Nanobody variants against a Streptomyces EFG/EF2 domain protein

The starting design is a 117-residue nanobody that sits with its three CDR loops against a translation elongation factor EFG/EF2 domain-containing protein from Streptomyces.

Starting design: QLQLVESGGGLVQAGGSMRLSCAASGFDGPAQYGWHRQAPGKQRELVAKILAKKTRYDDSVKGRFTISRDNTKNTVYLQMNSLKVEDTAVYYCAATVWLDGGFTQYWGQGTQVTVSS

Target: MTTAAEPFRFPPEPVRNVRIRHLCQTSCGGPFAIVTLDFEPLPDEEFAPVAFDWPVRDRQRNRDLSGRYHYPREWLPDDLAQALEEGVAQALRALPADIRPAAWCTVTEAVWHEVDSHERGFRQAGAMAVREALRRCGR

Structure prediction before any mutation:
């Protein structure tokens, strides 16, 4: 009996500090998304293709309550966070059948702009992060 | 090295509730946590597991038990409601982590849960 080749498991080892700078430099009204993601192997494929941890959002929740103005970059709105997750998950599900995603994705940096950031931009940033992480794994 | 310490076990009447705790220390990275149990004369079995915000349960406890995690305390809980005599067992906390190119599983020492009729 001939066995099929084992699929490439993404990620096969931790891929850390995947930074995406998805921004328009010409004042075209966006996008603006700067994110840094770690991709690590999932121990249990039942949770595939991806599970997310958000230490950056935990820090943002504990930010200064003095009422002083801060640039919105330090507090990521729920809709943008969800869009980032959707972008990552959709990109992983769209991979060729010879790639089996089982990723633990940790968001270690997320910077946004009140005017220039939108859901599509963060969704795109998530997809870009997956492509970059795959490229680092030789795919 | 990752260490797991269970607490909260004891004696409870059938229909009662109990909360187990598992304090994790010595590891700052991602971990999948789980609760397992071993009744007298039986093999150890998975009860519940948690990874990030995702949870899964054995069918025998679904709807009665809830696993949760407090990231600020690095503590995992098992809330056990509507307890039955067949839930009597030693309950073990487990953690699975990526080390040196592979997954390694760590276990606590266990805490006894006895459900009396």
């Amino acid at each position: 009996m001939t066995t099929a080749a084992e699929p490439f498991r993404f990620p096969p080892e931790p891929v850390r500090n995947v930074r995406i700078r998805h921004l328009c430099q010409t004042s075209c009204g966006g996008p603006f998304a700067i994110v840094t993601l770690d991709f690590e192997p999932l121990p249990d494929e039942e949770f595939a293709p991806v599970a997310f941890d958000w230490p950056v959002r935990d820090r943002q929740r504990n930010r200064d309550l003095s009422g002083r103005y801060h640039y919105p970059r330090e507090w990521l709105p729920d809709d943008l966070a969800q869009a980032l997750e959707e972008g990552v998950a959709q990109a992983l599900r769209a991979l060729p059948a010879d790639i089996r995603p089982a990723a633990w994705c940790t968001v270690t940096e997320a910077v946004w702009h009140e005017v220039d950031s939108h859901e599509r931009g963060f969704r795109q940033a998530g997809a870009m992060a997956v492509r970059e992480a795959l490229r680092r794994c030789g795919r | 090295q990752l260490q797991l310490v269970e607490s909260g076990g004891g004696l409870v009447q059938a229909g009662g509730s109990m909360r187990l705790s598992c304090a994790a220390s010595g590891f700052d990275g991602p971990a999948q946590y789980g609760w397992h149990r071993q009744a007298p004369g039986k093999q150890r079995e998975l009860v519940a597991k948690i990874l990030a915000k995702k949870t899964r349960y054995d069918d025998s406890v679904k709807g009665r038990f809830t696993i949760s995690r407090d990231n600020t305390k690095n503590t995992v809980y098992l809330q056990m409601n509507s307890l039955k005599v067949e839930d009597t067992a030693v309950y073990y906390c487990a953690a699975t982590v990526w080390l040196d190119g592979g997954f390694t599983q760590y276990w606590g020492q266990g805490t006894q849960v006895t459900v009396s009729s």

Numbering is sequential along each chain and follows no antibody scheme. In CDR1, binder P30 rests on target W104, and binder Q32 on target P43. In CDR2, binder L51 lies against target L42, P43, F47 and W104. Binder K49, K54 and R56 also meet target F47, while K49 forms salt bridges with target D44 and E46, and R56 with E46. In CDR3, binder T96, W98 and F103 together cover target E13, P14 and the stretch from P41 to P43.

All structures and outcomes here are predictions from a structural model and have not been verified by experiment.

Step 1. Problem: What is the predicted binding outcome of K53R+R56K? Solution: An improvement, and this variant becomes the running best. Binder K53 has no stable contact, whereas arginine grazes target F52 and W54. At binder position 56, lysine still lies against target E46 and F47 but lacks arginine's salt bridge in this model. These contacts do not readily explain the gain, and neither change can be credited alone.

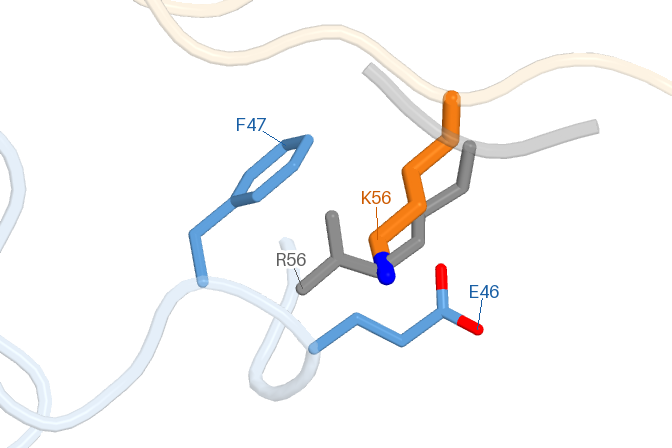
R56K beside target E46 and F47, with the old side chain in gray, the new one in orange and target residues in blue. The close-ups each come from a single predicted structure, whose polar contacts are dashed; the text goes by what most predictions agree on, which may be fewer bonds.

Step 2. Problem: Is the computed effect of Q32R+K49Y on affinity positive, negative, or null? Solution: About null, so the running best stays. Binder R32 leaves target P43 and forms a salt bridge with target D44. Binder Y49 gives up lysine's salt bridges but touches target D44 and F47 and hydrogen-bonds to E46. Binder K54 loses its hold on target V50 and A51. The new charge pair may offset these losses.

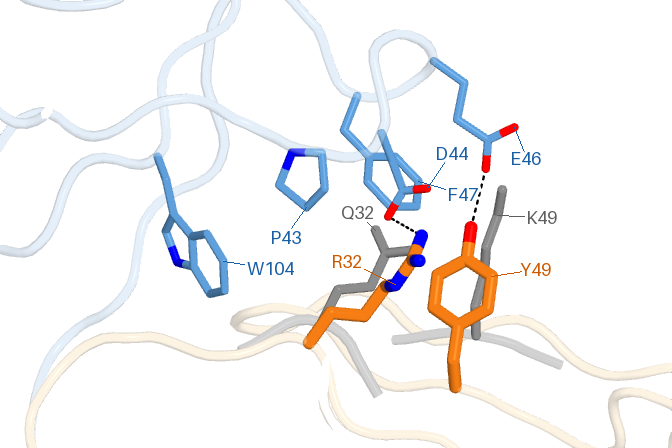
Q32R+K49Y with target P43, D44, E46 and F47.

Step 3. Problem: In which direction does A52H push modelled binding? Solution: Steeply downward, and the change is dropped. Binder A52 only brushes target A51, F52, D53 and W104. Histidine presses against target F52 and D53, hydrogen-bonding to D53 and the F52 backbone, while binder L51 loses target P43. The bulky ring may shift CDR2 at a cost that the added bonds cannot repay.

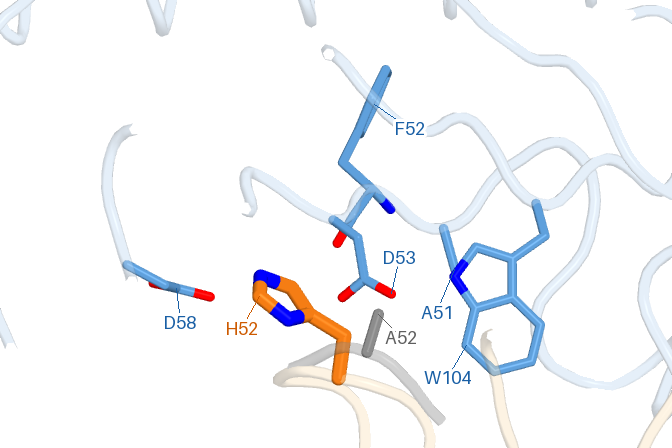
A52H with target A51, F52, D53 and W104.

Step 4. Problem: Does T96M+W98M leave predicted binding intact? Solution: Yes, essentially untouched, and the running best stands. Binder M96 meets target P43 as threonine does. Binder M98 keeps tryptophan's contacts with target P14 and P41 but not E13, and binder P30 parts from target E40. Flexible, nonpolar methionine seems to cover these proline rings adequately.

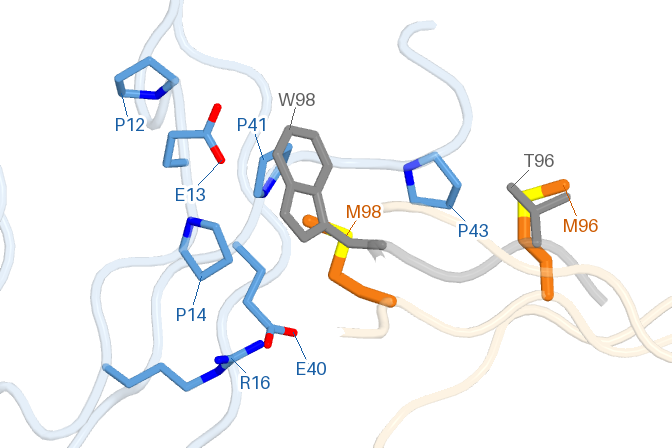
T96M+W98M with target E13, P14, P41 and P43.

Step 5. Problem: What is expected to happen to binding if we go with L51F+R53G? Solution: It gets weaker, so neither change is kept. Binder F51 retains leucine's partners and adds target A51. Binder G53 loses the light touch on target F52 and W54, and binder P30 loses target E40. The larger ring may crowd the site, or glycine may loosen the loop; this pair cannot separate the two.

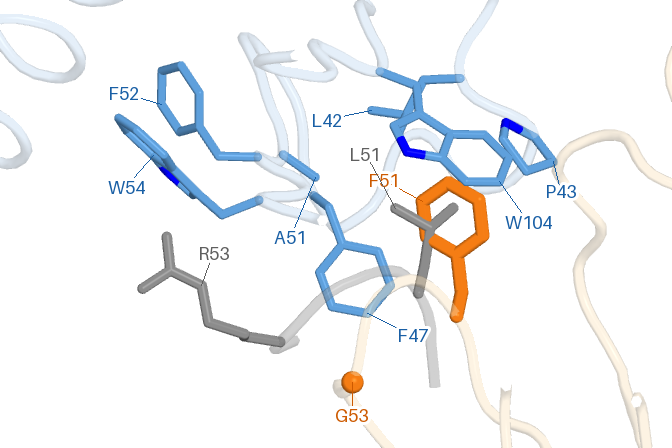
L51F+R53G with target F47, A51, F52, W54 and W104.

Step 6. Problem: What is the modelled binding outcome of L51H+F103Y? Solution: A large reduction, and the pair is set aside. Binder H51 hydrogen-bonds to target W104 and reaches target A51, but leaves L42 and P43. Binder Y103 trades packing against target L42 for hydrogen bonds to the P41 and L42 backbone. Contacts also shift at binder P30, Q32 and K54. Burying polar groups strips them of water, which may cost more here than the new bonds return.

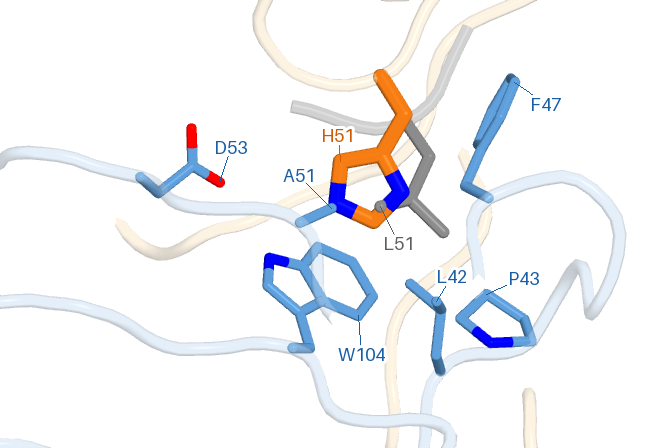
L51H with target L42, P43, F47, A51 and W104.

Step 7. Problem: Is the predicted effect of Q32L+G102A on affinity positive, negative, or null? Solution: Positive, and both changes join the running best. Binder L32 keeps glutamine's contact with target P43 and extends to D44. Binder A52 settles against target W104, while binder K54 leaves target A51. Leucine plausibly suits the nonpolar proline ring. Binder position 102 has no lasting contact either way, but alanine could stiffen CDR3, so the credit remains unassigned.

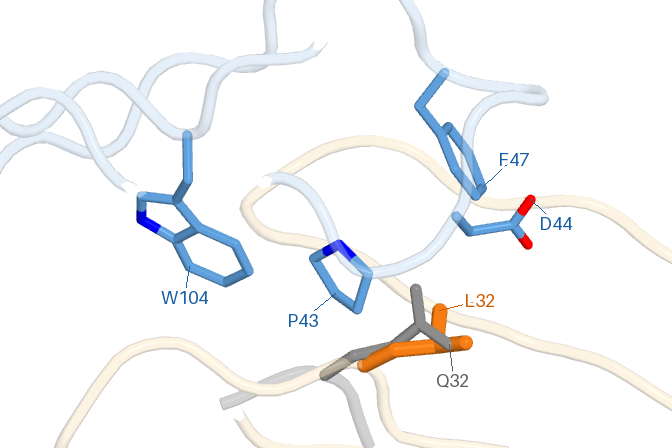
Q32L with target P43, D44, F47 and W104.

Step 8. Problem: In which direction does L32I+A52I push computed binding? Solution: Far downward, and the running best is retained. Binder I32 adds target F47 to leucine's contacts with P43 and D44. Binder I52 spreads from target W104 onto target A51, F52 and D53. More contact need not mean a better fit: isoleucine branches next to the backbone and may be hard to accommodate at one or both sites.

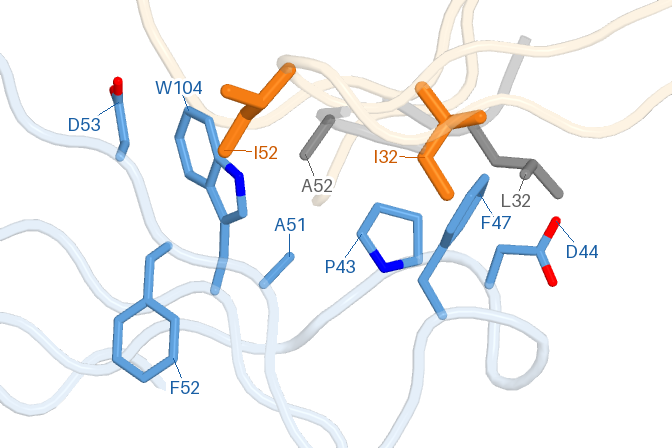
L32I+A52I with target P43, D44, F47, F52, D53 and W104.

Step 9. Problem: Is A52I+T96S expected to leave binding intact? Solution: Yes, much as it is, and the pair is not carried forward. Binder I52 gains the same partners as in step 8. Binder S96 only skims target P43, where threonine rests more fully, and binder K54 loses its hydrogen bond to the target V50 backbone. Since I52 is tolerated here, the drop in step 8 probably reflects L32I or the two isoleucines together.

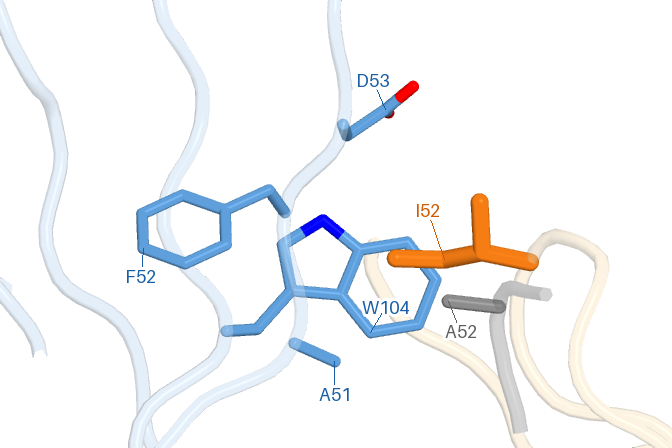
A52I with target A51, F52, D53 and W104.

Step 10. Problem: What happens to predicted binding if we go with R53I? Solution: Very little, and the running best keeps arginine. In that design binder R53 forms a salt bridge with target E85. Isoleucine finds no stable partner, while binder L51 picks up target D44. The bridge appears to be worth little, as is common for charge pairs that compete with water.

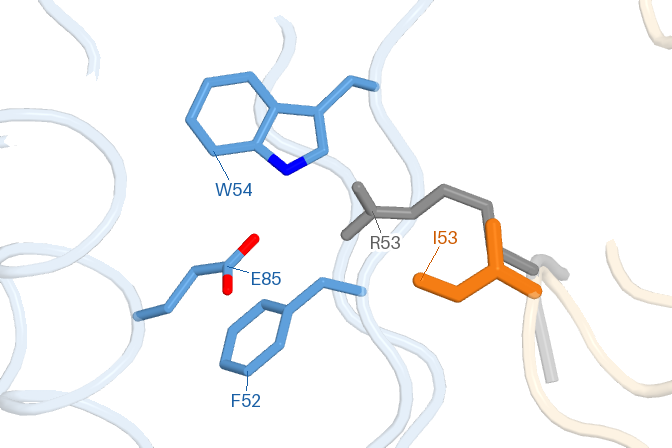
R53I with target F52, W54 and E85.

Step 11. Problem: What is the computed binding outcome of P30I? Solution: A reduction, so proline stays. Both side chains lie against target E40 and W104, so the local contacts do not explain the result. Farther away, binder K56 loses the salt bridge it makes with target E46 in the running best. Proline restricts the backbone and may help hold CDR1 in a suitable shape.

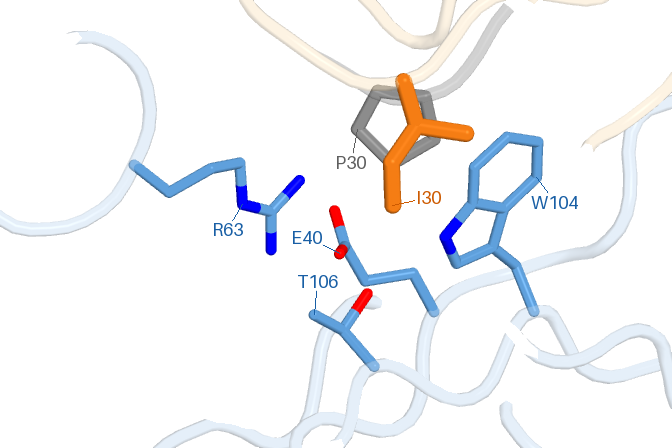
P30I with target E40, R63, W104 and T106.

Step 12. Problem: Is the modelled effect of L51E+K56N on affinity positive, negative, or null? Solution: Negative, and neither change is adopted. Binder E51 keeps leucine's partners and adds target D44, hydrogen-bonding to its backbone. Binder N56 replaces the salt bridge to target E46 with a hydrogen bond, and binder T96 loses target P43. Adding a negative charge and removing a positive one probably suits this acidic, partly nonpolar patch poorly.

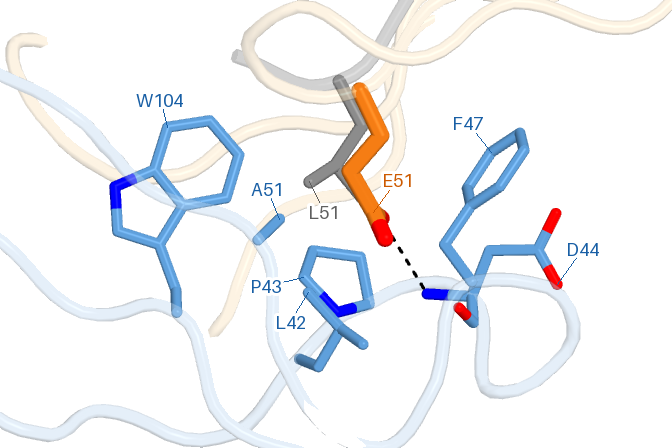
L51E with target L42, P43, D44, F47 and W104.

Step 13. Problem: In which direction does K49L+T55I push predicted binding? Solution: Sharply downward, and the pair is discarded. Binder L49 merely grazes target D44, giving up lysine's salt bridges to D44 and E46 and its contact with F47. Binder I55 loses threonine's faint touch on target F47. Binder L32 and T96 also come away from target D44 and P43, respectively. The lost charge pairing is the likeliest cause, although K49L is not tested alone.

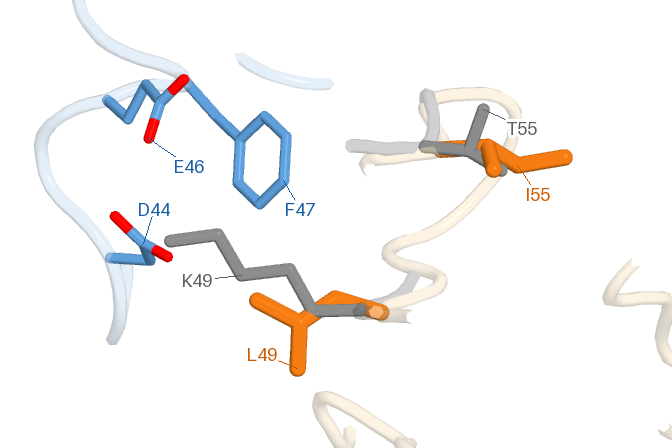
K49L+T55I with target D44, E46 and F47.

Step 14. Problem: Does L51A leave modelled binding intact? Solution: Yes, and it improves it, giving a new running best. Binder A51 keeps target F47 and W104 but no longer reaches L42 or P43. Binder L32 now meets target F47, while binder K56 loses its salt bridge to target E46. A smaller side chain may relieve crowding and let the neighboring loop settle against the target.

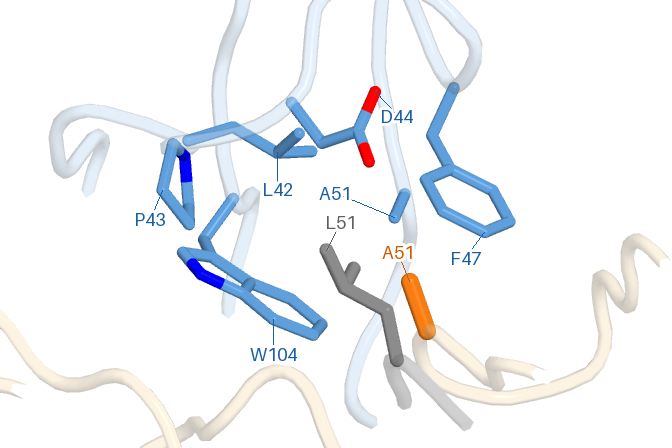
Binder L51A with target L42, P43, F47 and W104.

Step 15. Problem: What happens to computed binding if we go with P30W? Solution: It weakens, and the running best is unchanged. Binder W30 keeps proline's contacts with target E40 and W104, adds target D53 and hydrogen-bonds to target T106. As in step 11, a larger residue fares worse, which suggests that proline's compact, rigid ring matters more than extra reach.

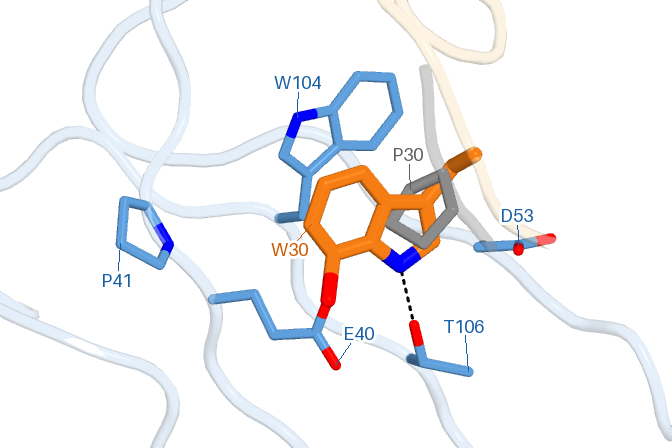
P30W with target E40, D53, W104 and T106.

Step 16. Problem: What is the expected binding outcome of A51V+W98F? Solution: No meaningful shift, so the pair is not kept. Binder V51 touches target F47 and W104 as alanine does, and binder F98 matches tryptophan on target E13, P14 and P41. Binder K56 regains its salt bridge to target E46, while binder L32 and T96 lose target F47 and P43, respectively. Both sites seem to accept a similar nonpolar residue.

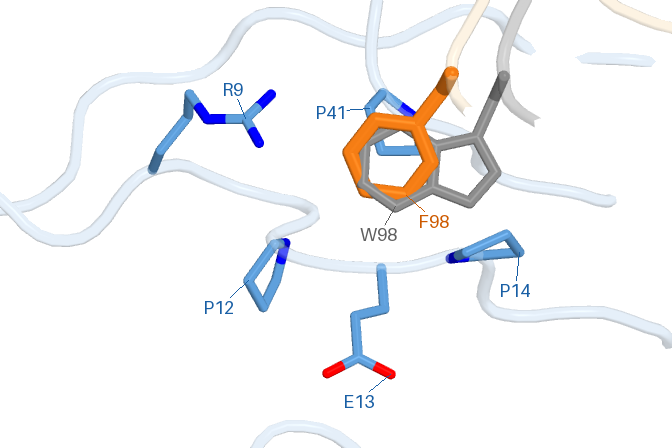
W98F with target P12, E13, P14 and P41.

Step 17. Problem: Is the predicted effect of D100G on affinity positive, negative, or null? Solution: Effectively null, and the running best holds. Neither aspartate nor glycine at this CDR3 position stays in contact with the target, which is consistent with the side chain contributing little.

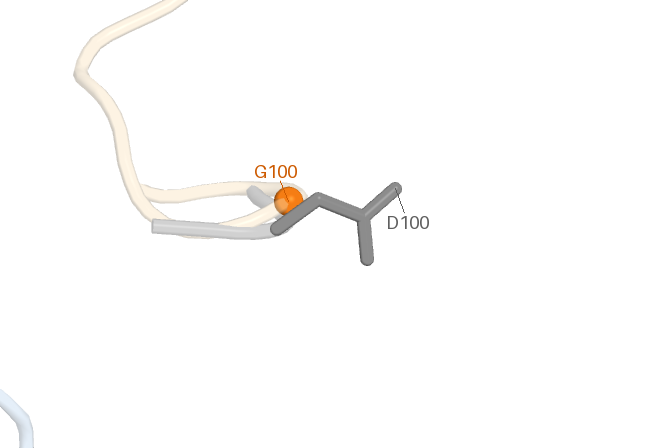
D100G, with no target residue near enough to be drawn.

The best design overall is the variant from step 14, which carries Q32L+L51A+K53R+R56K+G102A. It is predicted to bind far better than the starting design, and its interface is modelled with confidence.

Final design: QLQLVESGGGLVQAGGSMRLSCAASGFDGPALYGWHRQAPGKQRELVAKIAARKTKYDDSVKGRFTISRDNTKNTVYLQMNSLKVEDTAVYYCAATVWLDGAFTQYWGQGTQVTVSS

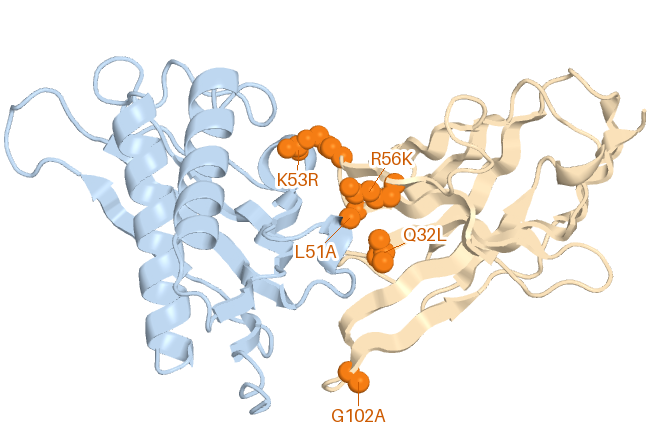
The whole final complex, with the target in pale blue, the binder in pale orange and the side chains that differ from the start as orange spheres.

The predictions favor a binder that covers the nonpolar surface of target P41, L42, P43, F47 and W104 without crowding it. That means proline at binder position 30, leucine at 32, and a small nonpolar residue at 51, either alanine or probably valine. Alanine serves at binder position 52, where isoleucine is tolerated in one pairing. In CDR3, binder T96, W98 and F103 cover the target's prolines, and positions 96 and 98 appear to allow some variety among uncharged side chains.

The predictions also favor a positive charge facing target D44 and E46, supplied by binder K49. Its replacement is tolerated in the variant where tyrosine keeps a hydrogen bond and arginine at binder position 32 takes over the pairing with D44. Binder K54 and K56 add cover over target F47, while the side chains at binder positions 53 and 100 seem to matter little.

The predictions argue against histidine at binder position 52 and bulky replacements for binder P30. On the less certain evidence of paired changes, they also disfavor large or polar residues at binder position 51, leucine at 49, and isoleucine at both 32 and 52. Extra contacts and hydrogen bonds often accompany weaker predicted binding here, so fit and matching charge are the better guides.